The binder covered a hydrophobic helix face and nearby arginine-bearing loops on its target, a phospholipid/glycerol acyltransferase domain-containing protein from unclassified Chloroflexota.

Target sequence: MGQAYGVRSRIARLIVRVLFAAVFHIRHCGTLPARGPLLVVANHQGWADGFVLAASFPLSAEVRLLGDREGTGKVWWWRAVLRAVGMVITIERTSTTADRAAIAATLAALERGQIVVVFAEGRVSRAESALGPFERGVGYLALRSGAPVLPVWLSGTAELYLRKELATIAGTPRVVPRGVPTKDATLVLARALHDDLARLEPSERAPEPARKRMRWLTNLF

Starting minibinder, 67 residues: GDDEEENRQDIKRVVRRFIRGLRRLGAADLFFELLGMTQDEFLDHFGFTEEEKAALAAMLAADDAAQ

A model of the two together, with the target as the first chain:
């Protein structure tokens, strides 16, 4: 599952693209490449972040998300659709022993030329806020794989409502030579990657509408 | 209340946009096959009336004719 990328994964991304276009207005700045290997680092402010990125890369791209599976039991319509799509495209981190498996699956995906998205803050901010510090693990993945690292800033996903303007802002990929992932090397690289992403934060925000329709989307997950 | 009805109509507009987008891209049949239900069954979950289903069918037919 996490090793092969096929027609089902591309269809899942197409479904998300159509669904998100029906609800939001997504603007794309910079270039999202069609080919990997590529490690993508993004800020994380809401449940929609991974889906926005999965929908935004060219359909020929083999995009996977590194993260925990959404959801926790109750299943109903929109959640079921989005959860099914997420299961197809997510490299899941599970309990303690599965952390090593998720890392190995991520490295294998990168070795196959896939694009893997990582939310390196280790938590969801749930606000349009300044970027928090990165976990060391993103430096480990970059050094172990040698994959270029593309920073992508996600705008607008902390609060969701009908026709909200969301954006992806892609920077320039950082070349990371493969190296030994010592504690110091991973920390230094994680800080550099953090700064690459932080520089993409927009200086201005779109005006808020007088009325926010379907704002309950913010808390769908 | 007025907010609940407005919300229901907003959801229906989104659902119509979504189905039209899927059909435009040739993905609708596969989507409903993956869900294990028909388009009408899907629309029932959102409370579409028979009149609303017919209106959507007419929109889809018009979309096909325009291609």
């Amino acid at each position: 599952m996490g090793q092969a990328y096929g027609v089902r994964s591309r269809i899942a991304r197409l479904i998300v693209r159509v669904l998100f276009a029906a609800v939001f207005h997504i603007r794309h700045c910079g270039t999202l490449p069609a080919r990997g290997p590529l490690l993508v680092v993004a800020n994380h402010q809401g449940w929609a972040d991974g889906f926005v990125l999965a929908a935004s890369f060219p359909l020929s791209a083999e995009v996977r998300l590194l993260g925990d599976r959404e959801g926790t039991g109750k299943v109903w319509w929109w959640r079921a659709v989005l959860r099914a799509v997420g299961m197809v495209i997510t490299i899941e981190r599970t309990s303690t022993t599965a952390d090593r498996a998720a890392i190995a699956a991520t490295l294998a995906a990168l070795e196959r030329g896939q694009i893997v998205v990582v939310f390196a803050e280790g938590r969801v901010s749930r606000a349009e806020s300044a970027l928090g510090p990165f976990e060391r693990g993103v430096g480990y993945l970059a050094l172990r794989s040698g994959a270029p690292v593309l920073p992508v800033w996600l705008s607008g996903t902390a609060e969701l409502y009908l026709r909200k303007e969301l954006a992806t802002i892609a920077g320039t990929p950082r070349v990371v030579p493969r190296g030994v992932p010592t504690k110091d090397a991973t920390l230094v690289l994680a800080r550099a990657l953090h700064d690459d992403l932080a520089r993409l934060e927009p200086s201005e925000r779109a005006p808020e509408p007088a009325r926010k329709r379907m704002r309950w989307l913010t808390n769908l997950f | 209340g007025d907010d609940e009805e407005e919300n229901r109509q907003d959801i229906k507009r989104v659902v119509r946009r979504f189905i039209r987008g899927l059909r435009r891209l040739g993905a609708a049949d596969l989507f409903f096959e993956l869900l294990g239900m028909t388009q009408d069954e899907f629309l029932d979950h959102f409370g579409f009336t028979e009149e609303e289903k017919a209106a959507l069918a007419a929109m889809l037919a018009a979309d096909d004719a325009a291609q």

All structures and binding outcomes here were computed, and none was measured.

At the start, the binder's first helix laid V14, F18 and L22 along target residues I15 to V23, while its E6 and D10 reached the loop bearing target R211 and R213. Each variant was made from, and compared with, the best design so far, called the baseline.

## Variant 1: E6D and R17L

The binder with E6D and R17L was predicted to underperform the baseline by a wide margin. Binder E6 had formed salt bridges with target R211 and R213, and binder R17 had hydrogen-bonded to the backbone of target A22. Aspartate has less reach, and leucine's side chain cannot hydrogen-bond, but the variant could not be placed reliably, and neither mutation could be blamed alone.

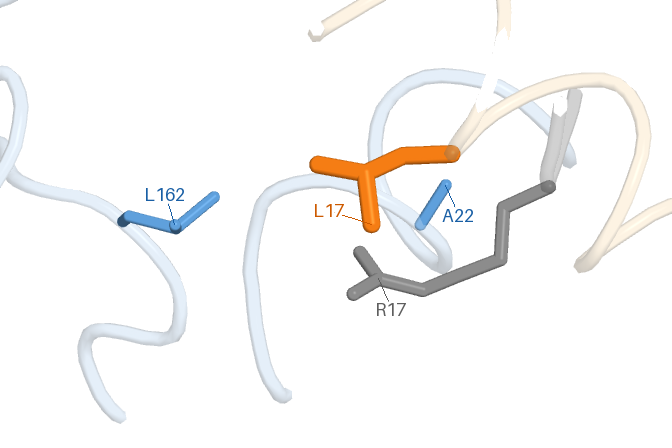
R17L near target A22 and L162, with the old side chain gray, the new one orange and target residues blue. These views use one predicted model apiece and draw its polar contacts as dashes; the text follows the consensus of the predictions, so the two can differ.

## Variant 2: E6Y

With E6Y, the modelled interaction lost much of the baseline's strength. No dependable bound structure emerged. Tyrosine lacks the charge that paired with target R211 and R213, suggesting that this position needed an acid.

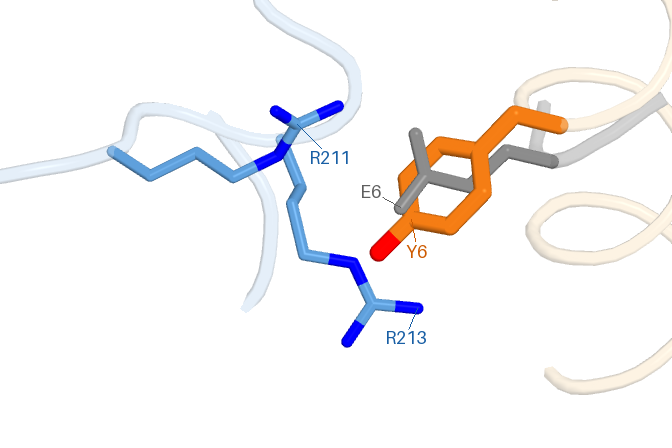
E6Y beside target R211 and R213.

## Variant 3: G1S

The prediction placed G1S above the baseline, and it was carried forward. Neither residue held a steady contact with the target. Binder R17 gained a hydrogen bond to the backbone of target A21, but nothing at the mutated position explained the improvement.

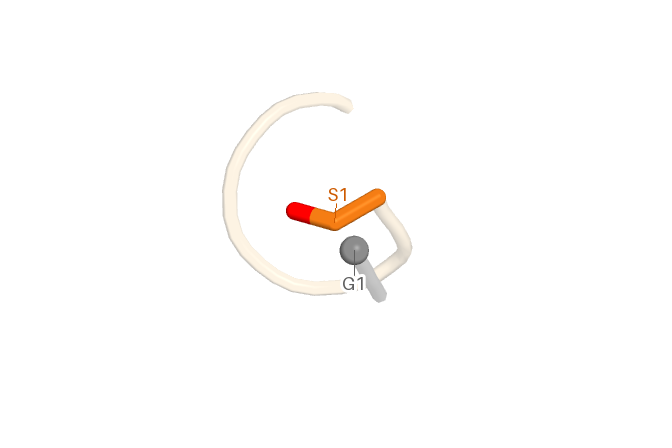
G1S, with no target residue close enough to draw.

## Variant 4: D10E

D10E came out as likely to bind far more loosely than the baseline. Binder D10 had nestled against target L162, R213 and M214, forming a salt bridge with the arginine. The variant had no trustworthy placement. Since the charge was preserved, the extra methylene probably spoiled a close fit.

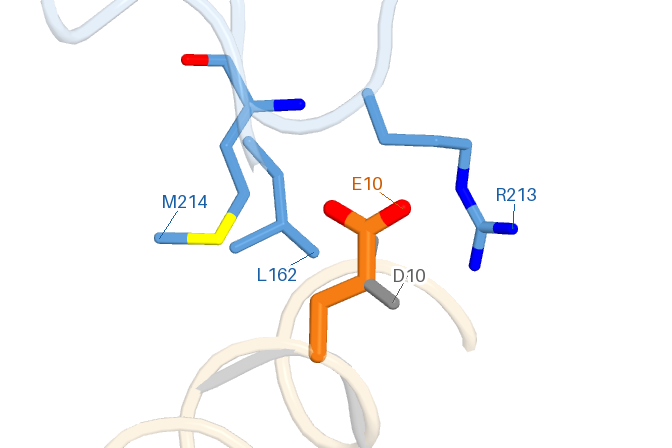
D10E laid onto the earlier pose, near target L162, R213 and M214.

## Variant 5: L25E

The binder with L25E was predicted to outbind the baseline, and replaced it. Both side chains rested on target L14. Binder L22 gained contact with target I15, while binder R17 lost its bond to target A21. Glutamate may suit the edge of a hydrophobic patch, where its methylenes can pack while its charge stays in water.

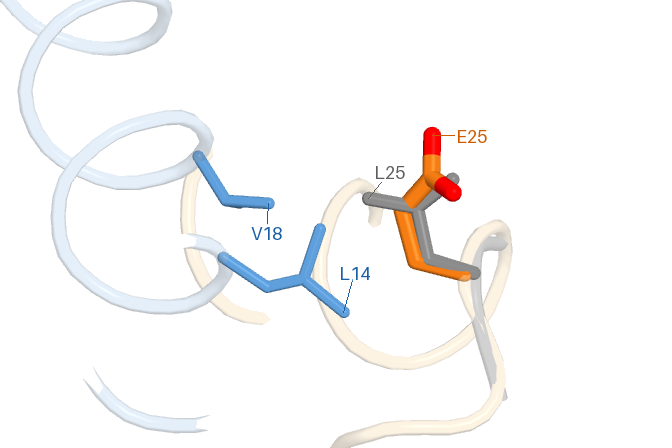
L25E near target L14 and V18, with the old binder laid onto the new pose.

## Variant 6: H45Y

With H45Y, the interaction kept about the baseline's computed strength, and the mutation was not retained. In the binder's third helix, histidine had touched and hydrogen-bonded to target W77. Tyrosine lay against target W76 and W77 without that bond, and binder L22 left target I15. These changes may have cancelled out.

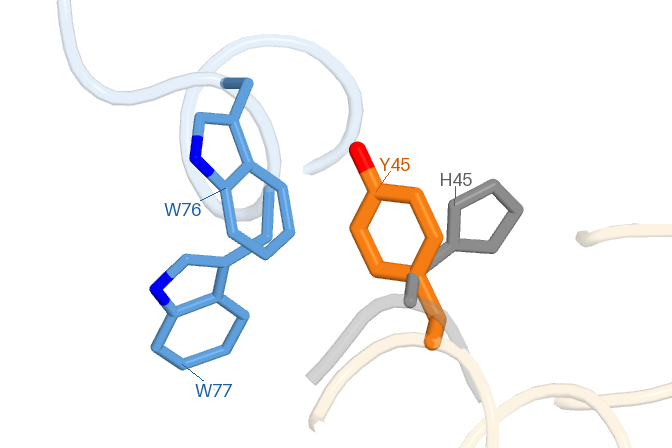
H45Y beside target W76 and W77.

## Variant 7: R13M and L56F

Modelling put R13M with L56F above the baseline, and both were kept. Binder R13 had sat near another positive charge, target R213, whereas methionine packed against target L162. Position 56 made no lasting target contact either way. Relief of repulsion was a plausible cause, though neither mutation was isolated. The gain came despite binder L22, F31 and F46 losing contact with target I15, V81 and W78, respectively.

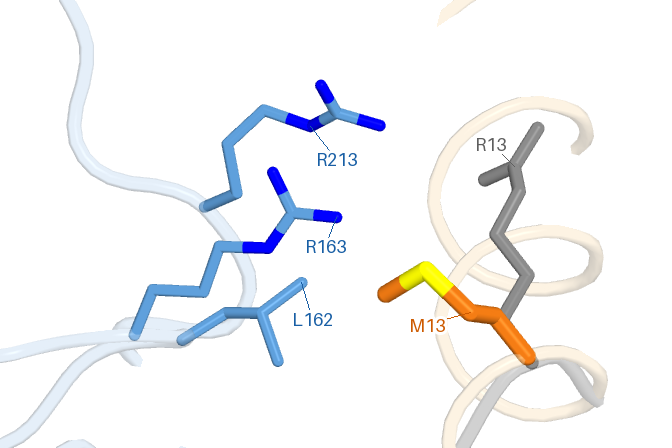
R13M near target L162, R163 and R213.

## Variant 8: N7E

N7E was predicted to bind on par with the baseline, and was set aside. Glutamate preserved asparagine's hydrogen bond to target W216 and added packing against it, apparently to little benefit.

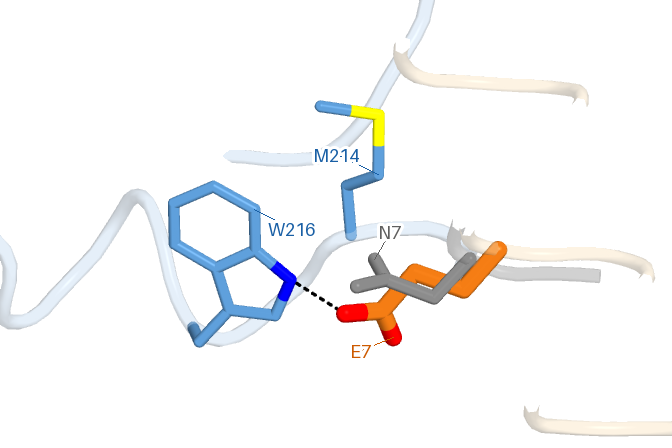
N7E beside target M214 and W216.

## Variant 9: N7M and F18Y

The binder with N7M and F18Y underperformed the baseline in the prediction. Methionine traded the hydrogen bond to target W216 for packing. Tyrosine kept target V18 and L19 but lost I15. Binder I11 and V14 also parted from target W216 and M214, respectively, although binder R17 regained its bond to target A21. Either the missing hydrogen bond or a hydroxyl on a hydrophobic surface could have been responsible.

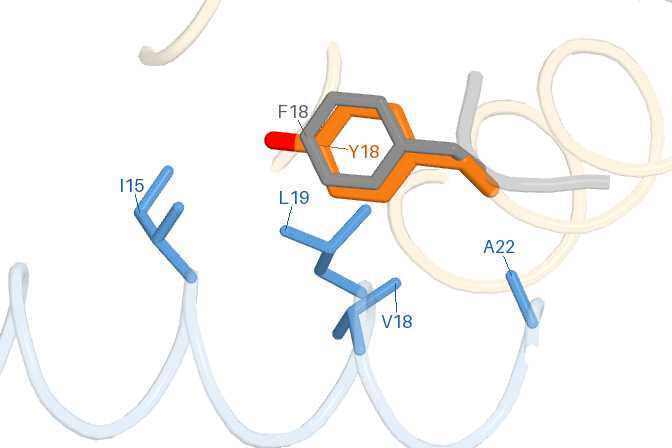
F18Y among target I15, V18, L19 and A22.

## Variant 10: L35A and A58R

With L35A and A58R, the modelled interaction held roughly the baseline's strength, and neither was adopted. These positions, in the binder's second and fourth helices, had no stable target contact before or after, consistent with the neutral result.

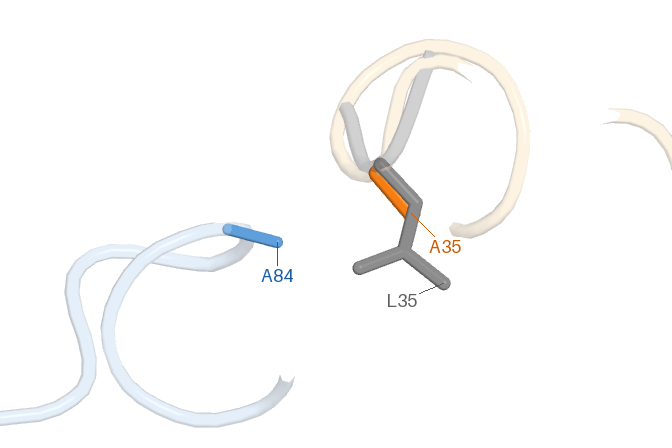
L35A near target A84, with the old binder laid onto the new pose.

## Variant 11: E25L

The calculation placed E25L below the baseline. Leucine touched target L14 just as glutamate had, so the contacts did not explain the loss. The reversal did agree with the earlier gain from L25E.

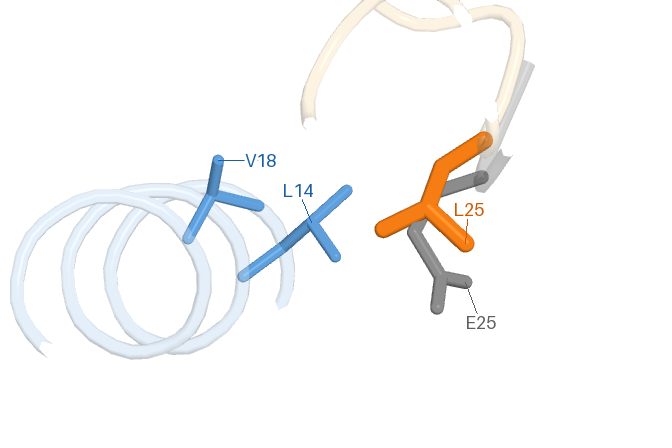
E25L beside target L14 and V18.

## Variant 12: R17K

R17K emerged with expected binding comparable to the baseline's, so arginine stayed. Both side chains lay against target A22 and held a positive charge near target R163, leaving the local chemistry much the same.

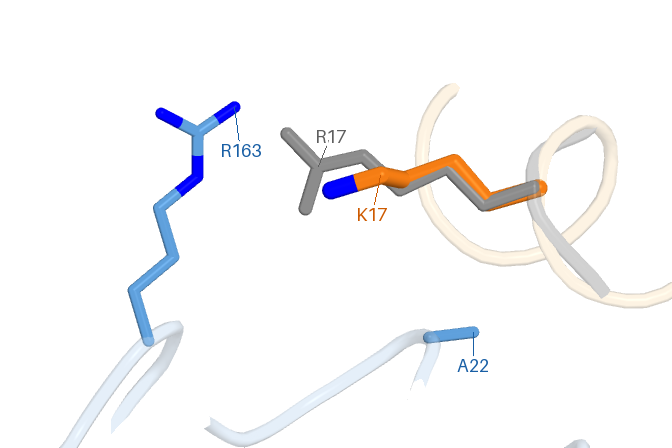
R17K near target A22 and R163.

## Variant 13: F18R and E25R

The binder with F18R and E25R was predicted to fall far short of the baseline. No convincing complex was found. Binder F18 had covered target I15, V18 and L19, and binder E25 had touched target L14. Burying a charge in place of the ring was probably costly, but the charge reversal at position 25 could also have contributed.

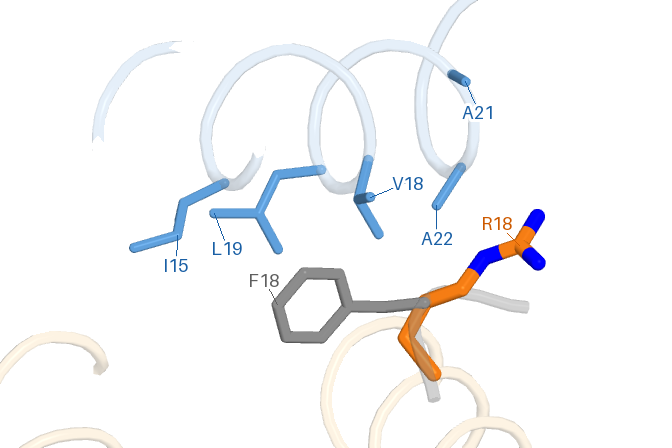
F18R among target I15, V18, L19, A21 and A22.

## Variant 14: M13R and G21L

With M13R and G21L, the interaction stayed near the baseline's predicted strength, and the pair was dropped. Arginine gave up target L162 and again approached target R213. Where glycine had only grazed target V18, leucine covered target V18, A21 and A22, though binder V14 and F18 lost target V23 and I15, respectively. New packing may have offset these losses and the restored repulsion.

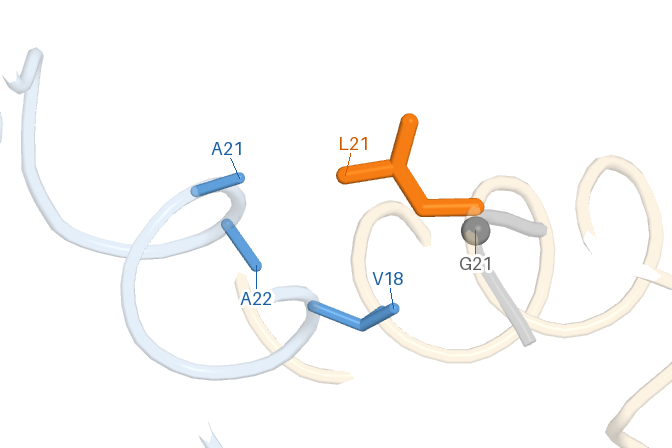
G21L beside target V18, A21 and A22.

## Variant 15: E6D

Modelling placed E6D alone about level with the baseline, which kept its glutamate. Aspartate lost the salt bridge to target R211 but retained the one to R213 and added a backbone hydrogen bond there. Binder V14 lost target M214. This tolerance pointed to R17L, or the combination, as the first variant's problem, although the baseline had since changed.

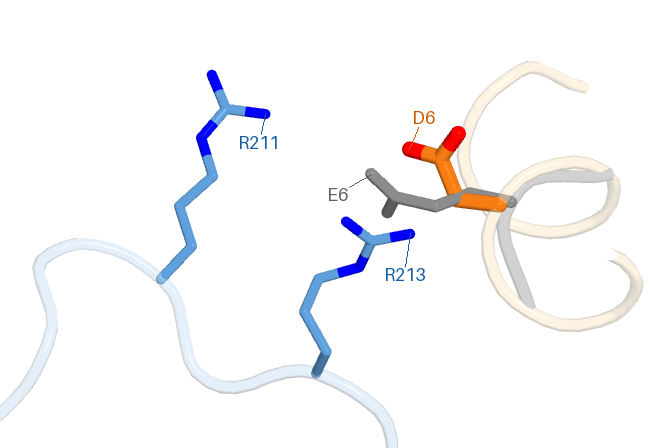
E6D beside target R211 and R213.

## Variant 16: V14M

V14M was computed to bind much more loosely than the baseline. Valine had fitted against target A22, V23 and M214. Methionine kept the latter two but exchanged A22 for target W78, and binder E6 stopped packing against target R213. The longer side chain probably disturbed the seating of the helix.

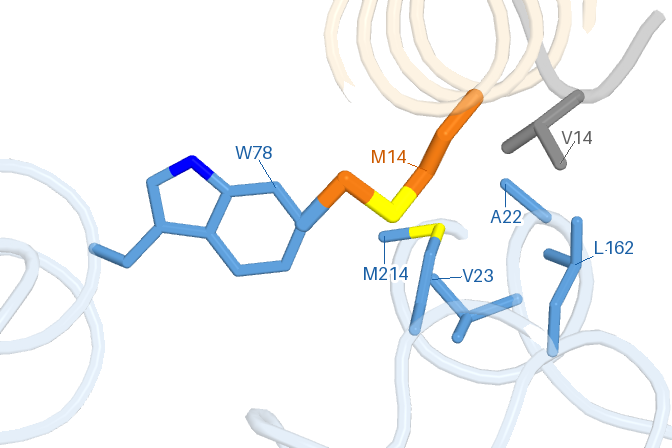
V14M among target A22, V23, W78, L162 and M214.

## Variant 17: E25I

The binder with E25I was predicted to trail far behind the baseline. Isoleucine still touched target L14, and binder F31 and F46 regained target V81 and W78, so the contacts did not account for the drop. Losing a polar edge residue may have hurt, compounded by isoleucine's branching, which suits helices less well than leucine's.

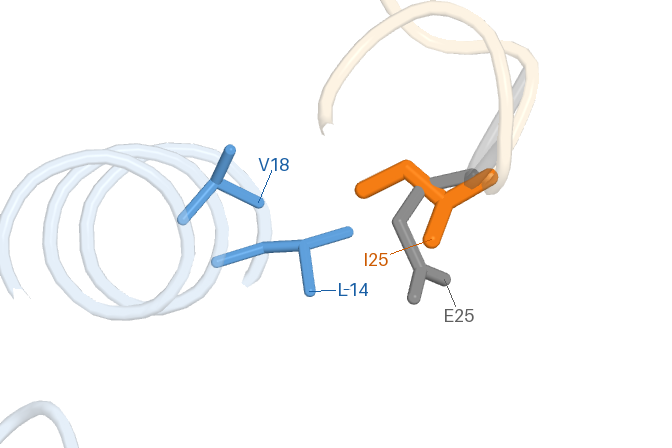
E25I near target L14 and V18, with the old binder laid onto the new pose.

## The best design and what the target favored

The best design was variant 7, carrying G1S, R13M, L25E and L56F. It was predicted to bind far better than the start, with a confidently modelled interface.

Final sequence: SDDEEENRQDIKMVVRRFIRGLRREGAADLFFELLGMTQDEFLDHFGFTEEEKAAFAAMLAADDAAQ

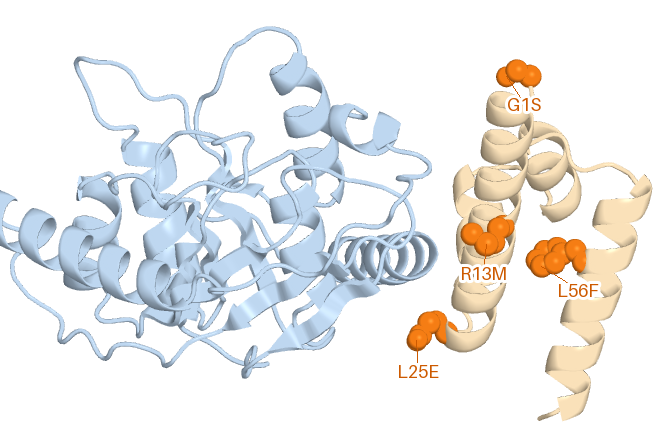
The final complex, with the target pale blue, the binder pale orange and side chains that differ from the start as orange spheres.

The predictions favored a first helix with acids facing the target's arginines and hydrophobic residues facing its helix. Binder position 6 accepted either acid near target R213, while position 10 preferred aspartate. Compact V14 and aromatic F18 formed the binder's hydrophobic centre, supported by its L22, L30 and F31 on target V18, I11 and I15, and by its I11 on target W216.

Around that centre, the predictions favored glutamate at binder position 25, and accepted asparagine or glutamate at 7 and arginine or lysine at 17. Methionine at 13 appeared useful, though only tested alongside L56F, and serine at 1 helped for no evident reason. They argued against tyrosine at 6, longer side chains at 10 or 14, and leucine or isoleucine at 25. Less certainly, because the evidence came from paired mutations, they also disfavored methionine at 7, leucine at 17 and polar or charged groups at 18.